Biochemist: What does the starting design look like on its target?

The target is an SRPBCC domain-containing protein from Miniimonas arenae, possibly just one domain of it: MAHEGSDGTGDVPGGAPGSDATGSDVAEMIVAVAAPLASVRAAWTSEGMASWWWPMFGDTTYDFAPAVGRSWRIATAEGGFGARGEFLDVDEDLIVLTWWWETDEDQTEADTVTVSFALGVGETQVHVAHRARPAALADLREGWLDCLERLAAQY

The starting design is a 90-residue minibinder: SRRREVVREFLREMIEEFEGDDSADGREFRRLIEAVRTSGDVDEATRPVVRFIREKYLGAFKEFFRSKGVPFNRPQVMIDLYRLIRELRQ

Structural biologist: All structures and binding effects here are computed, and none is measured in a laboratory. The binder's helix 4 lies against target M56, F57, F81 and W101. Its helix 3 reaches the target loops around G58 and E78, while binder R3 and R83 pair with acidic residues on a target helix, D139, E142 and D146.

Biochemist: What does the first round, R54Q, do?

Structural biologist: Binder R54, in helix 3, rests on target E78 and hydrogen-bonds to the backbone of A77 and E78. The variant is predicted to bind more tightly and is carried forward. Glutamine keeps those bonds and adds one to the backbone of G80, suggesting that this loop can be engaged without a positive charge.

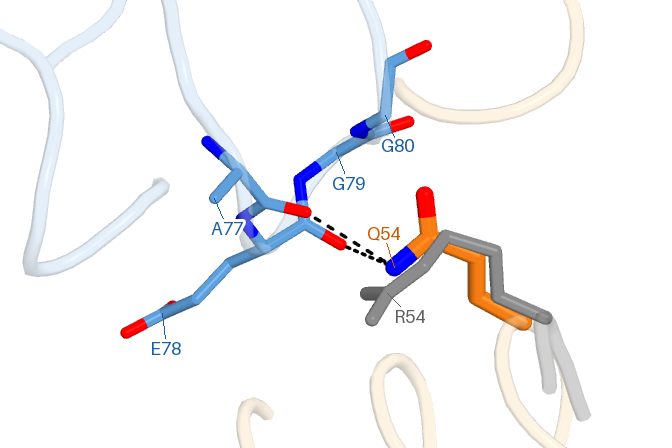
R54Q beside target A77, E78, G79 and G80, with the old side chain gray, the new one orange and target residues blue. Here and below, any dashes link polar atoms that lie close in one sampled model; the description keeps to bonds found in a majority of the models.

Biochemist: And R47G, in the same helix?

Structural biologist: Binder R47 lies against target G58 and hydrogen-bonds to the backbone of P55 and M56. The predicted effect is positive, so G47 stays. Glycine only grazes target E78, and binder Q76 loses its packing on D139. The contacts don't explain this gain.

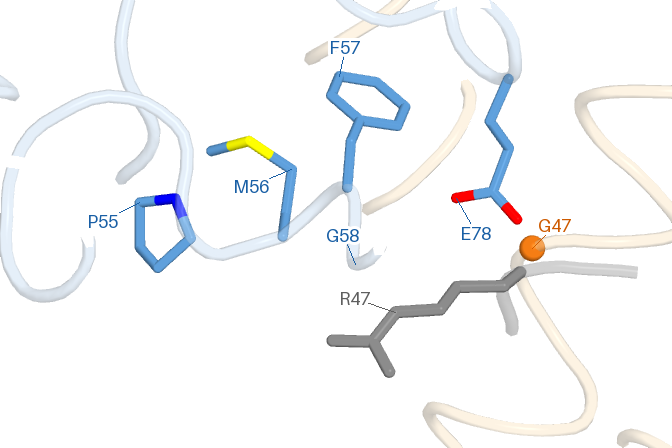
R47G with target P55, M56, F57, G58 and E78.

Biochemist: What about Q76L/R83K, both in helix 4?

Structural biologist: Binder Q76 now just brushes target D139, E142 and G143. R83 forms a salt bridge with D146 but sits near the positive R150. The pair outperforms the best design so far in silico and is kept. Leucine packs against target M1 and D139, while lysine has the same charged neighbors as arginine. Better packing at 76 is a plausible reason, though the substitutions aren't separated.

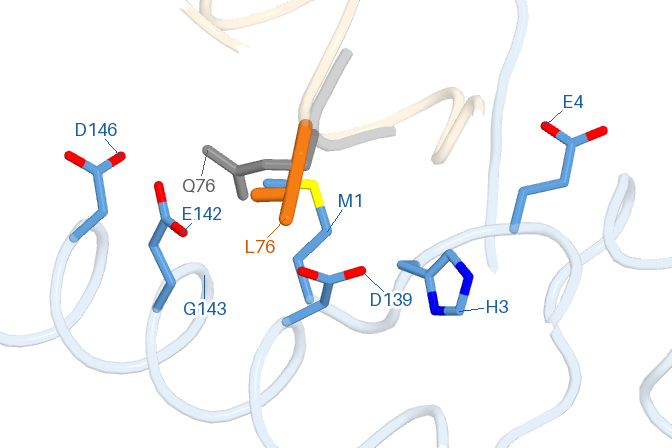
Q76L with target M1, H3, E4, D139, E142, G143 and D146.

Biochemist: How does G47R/N73D fare?

Structural biologist: Binder G47 hardly meets target E78. N73, in the loop before helix 4, packs on target H3 and D139, and hydrogen-bonds to D139 and the backbone of E4. This variant is predicted to bind more weakly and is dropped. The pose shifts, R47 contacts target M56, F57 and G58, and D73 puts a negative charge beside D139. Binder M78 trades F81 for F57, which binder Y82 lets go. Repulsion may contribute, but the substitution at 47 also reverses an earlier gain.

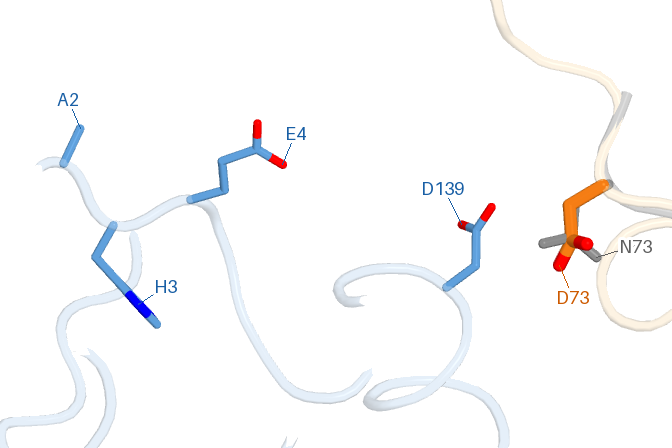
N73D with target A2, H3, E4 and D139.

Biochemist: What happens with K56R/Y82F?

Structural biologist: Binder K56, in helix 3, has no lasting target contact, and Y82, in helix 4, packs against target M56 and F57. Predicted binding is essentially unchanged, and neither substitution is adopted. R56 makes no lasting contact either, and F82 keeps the same packing, so the ring seems to matter more than the hydroxyl.

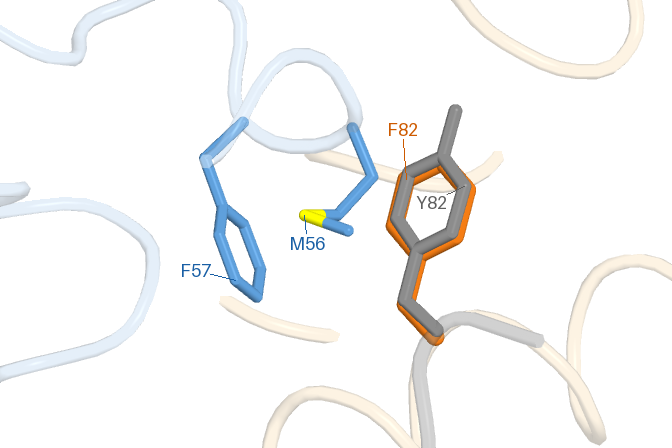
Y82F with target M56 and F57.

Biochemist: And M78R?

Structural biologist: Binder M78, in helix 4, lies against target G79 and F81. Arginine is predicted to weaken binding sharply and is discarded. The binder can't be placed reliably, so new contacts are unknown. Burying a charge where methionine covered an aromatic ring is probably costly.

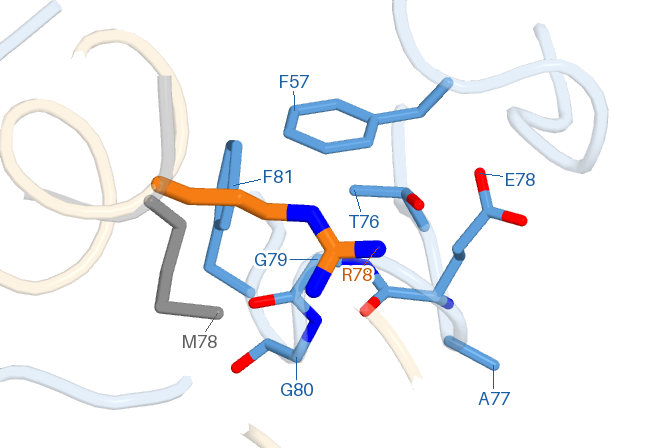
M78R, laid onto the earlier design's pose, with target F57, T76, A77, E78, G79, G80 and F81.

Biochemist: What does R51K do?

Structural biologist: Binder R51, in helix 3, packs against target E78 and forms a salt bridge with it. The prediction comes out about level, and R51 stays. Lysine keeps the packing without the bridge, which suggests that this ion pair adds little.

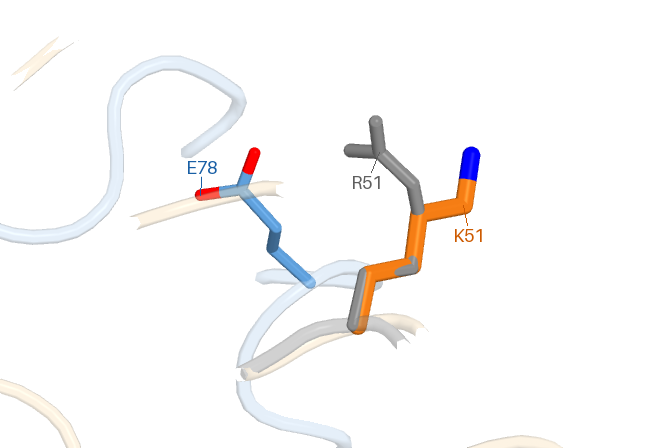
R51K with target E78.

Biochemist: How about R74K/Y82F?

Structural biologist: Binder R74, at the start of helix 4, packs on target E4 and T103, forms a salt bridge with E4 and hydrogen-bonds to the backbone of G80. Y82 still rests on M56 and F57. The pair comes out ahead in the prediction and becomes the best design so far. K74 gives up E4, keeps the G80 bond and packs on G80 and T103. F82 holds its partners, while binder Q54 loses its bond to A77. Since Y82F made no apparent difference alongside K56R, lysine's fit is the likelier cause, though it isn't tested alone.

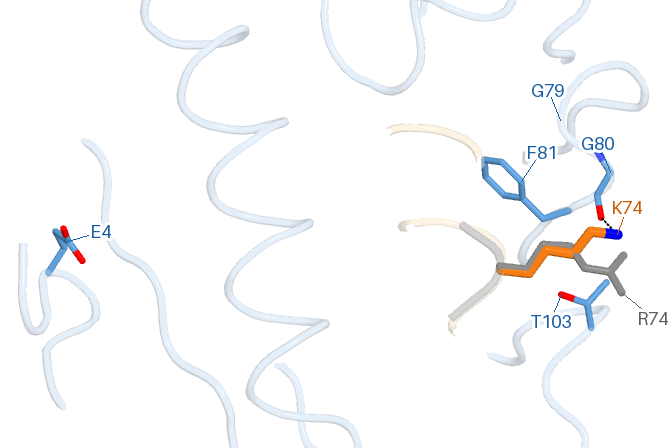
R74K with target E4, G79, G80, F81 and T103.

Biochemist: What comes of R3H/K74D?

Structural biologist: Binder R3, in helix 1, forms salt bridges with target D139 and E142, and K74 has its G80 and T103 contacts. The predicted effect is strongly negative, so both are left behind. Binder H3 retains only a hydrogen bond to E142, and D74 scarcely reaches G80, F81 and T103. Binder R51 also loses its packing on E78 and a salt bridge with target D59. Removing positive charge opposite an acidic surface probably hurts, and aspartate cannot donate lysine's hydrogen bond, but their shares are unknown.

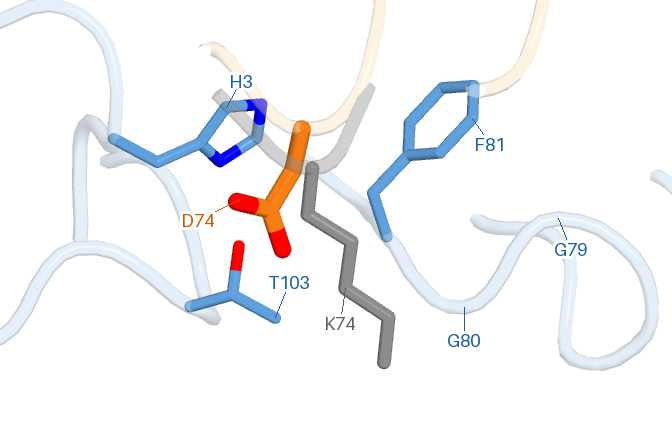
K74D with target H3, G79, G80, F81 and T103.

Biochemist: And V50K/P75F?

Structural biologist: Binder V50, in helix 3, lightly touches target F57, E78 and G79. P75, in helix 4, sits against F81 and W101. This variant underperforms by a wide margin in silico and is set aside. No dependable pose emerges. Phenylalanine may be too large for proline's space, or lysine may be unwelcome beside F57, and either could suffice.

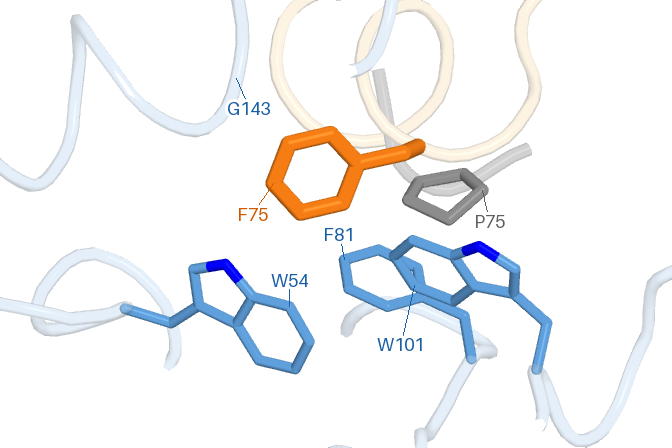
P75F with target W54, F81, W101 and G143.

Biochemist: What about Q54N/P71K/L76M?

Structural biologist: By now binder Q54 packs on target G80, and L76 on D139. P71, in a loop, makes no lasting contact. The combination is predicted to strengthen binding, and all three are kept. N54 only skims the target from A77 to G80, and K71 has no steady partner, but M76 spreads across D139, E142 and G143. Flexible methionine may follow that helix better than branched leucine, though this round can't assign the credit.

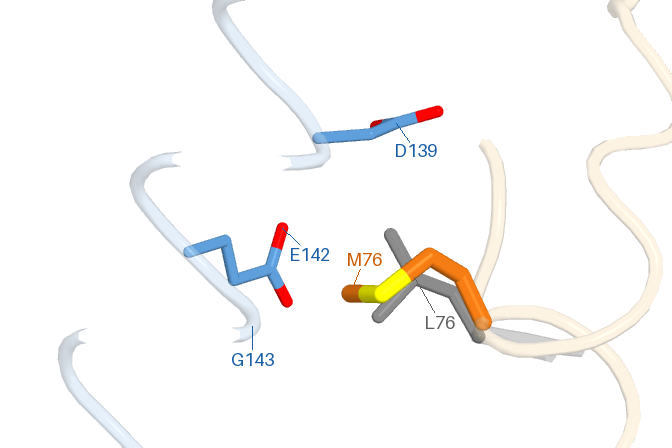
L76M with target D139, E142 and G143.

Biochemist: What does D43Q do?

Structural biologist: Binder D43, in helix 3, has no steady contact with the target. The predicted effect is neutral, so it isn't adopted. Glutamine packs on target M56 and hydrogen-bonds to the backbone of P55 and M56, so added contacts need not improve a prediction.

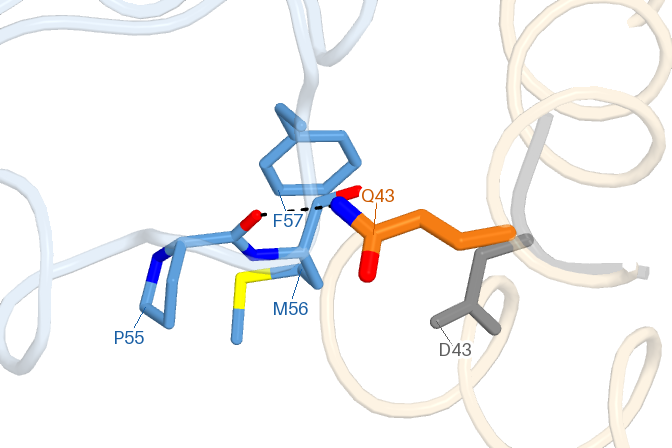
D43Q with target P55, M56 and F57.

Biochemist: And the combination G20N/D43Q?

Structural biologist: Neither binder G20, in a loop, nor D43 has a lasting target partner. Predicted binding again stays about the same, and the design is left as it was. N20 finds no partner, and Q43 now only brushes target P55 and M56, hinting that its earlier bonds are easily lost.

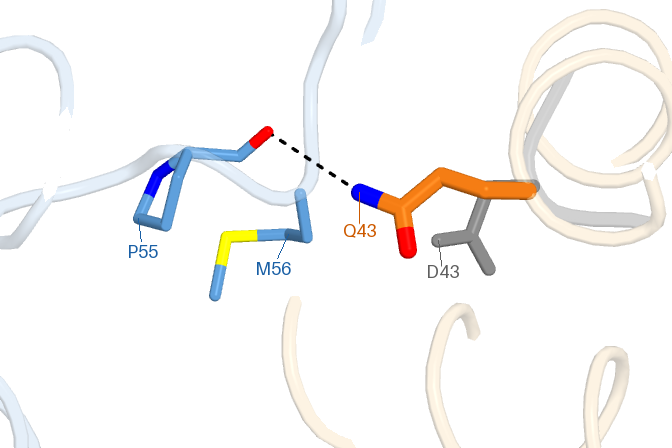
D43Q with target P55 and M56.

Biochemist: What does R51K do in the present background?

Structural biologist: Binder R51 still has its packing and salt bridge with target E78. The variant roughly ties with the best design so far in silico and isn't kept. Lysine again retains just the packing, so the position appears to tolerate either residue.

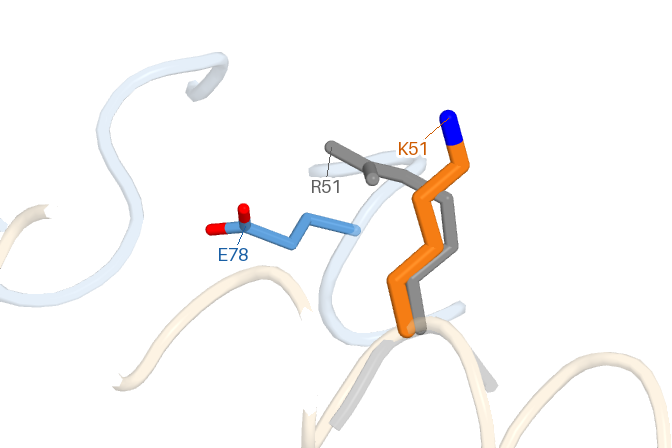
R51K with target E78.

Biochemist: And R51K/M76L?

Structural biologist: Binder R51 pairs with target E78, and M76 lies across D139, E142 and G143. The variant comes out behind in the prediction and is dropped. The pose shifts, and L76 has no steady contact. K51 both packs and pairs with E78, and binder D80 moves away from the like-charged E142, yet these don't compensate. Because R51K alone is neutral in this background, losing methionine's packing is the likely cause.

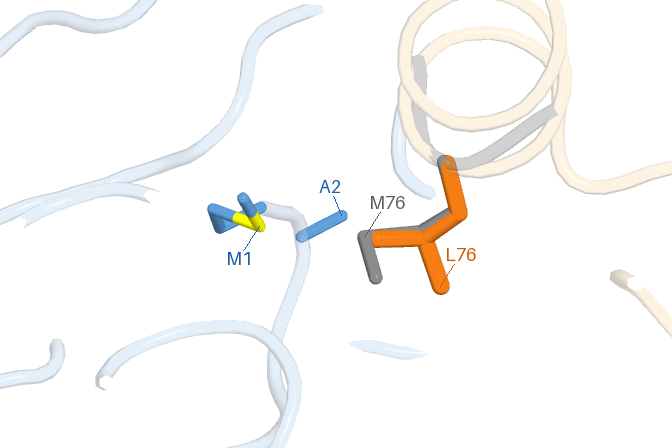
M76L, with the old binder laid onto the new pose, and target M1 and A2.

Biochemist: Which design is best overall?

Structural biologist: The one from round 11, carrying R47G/R54N/P71K/R74K/Q76M/Y82F/R83K. It is predicted to bind far more tightly than the start, and its interface is modelled with confidence.

Its sequence is: SRRREVVREFLREMIEEFEGDDSADGREFRRLIEAVRTSGDVDEATGPVVRFINEKYLGAFKEFFRSKGVKFNKPMVMIDLFKLIRELRQ

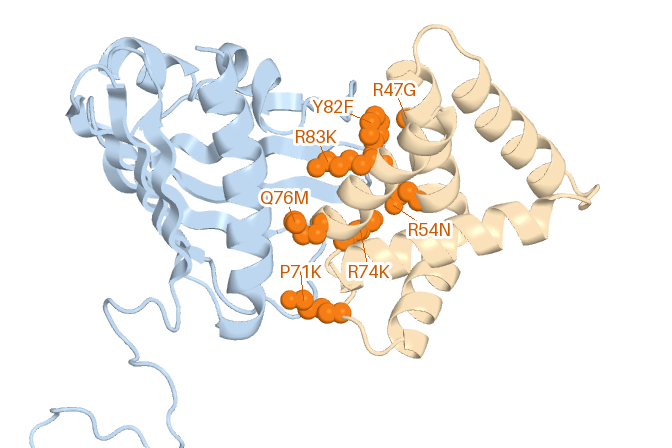
The final complex, with the target pale blue, the binder pale orange and side chains that differ from the start as orange spheres.

Biochemist: So what does this target want from a binder?

Structural biologist: The predictions favor a nonpolar core opposite target M56, F57, F81 and W101, made of compact V50 and P75, aliphatic M78 and I79, and an aromatic ring at 82. Along the acidic target helix, they favor methionine at binder 76, arginine at 3, a neutral hydrogen-bonding residue at 73 and a positive charge at 83. Lysine suits 74, beside target G80 and T103, and arginine or lysine suits 51, beside E78. Glycine at 47 and an amide at 54 do better than the original arginines.

The clearest thing to avoid is arginine at binder 78. The predictions also argue against lysine at 50 with a bulky ring at 75, and against aspartate at 73 or 74, although each of those is seen only as part of a pair.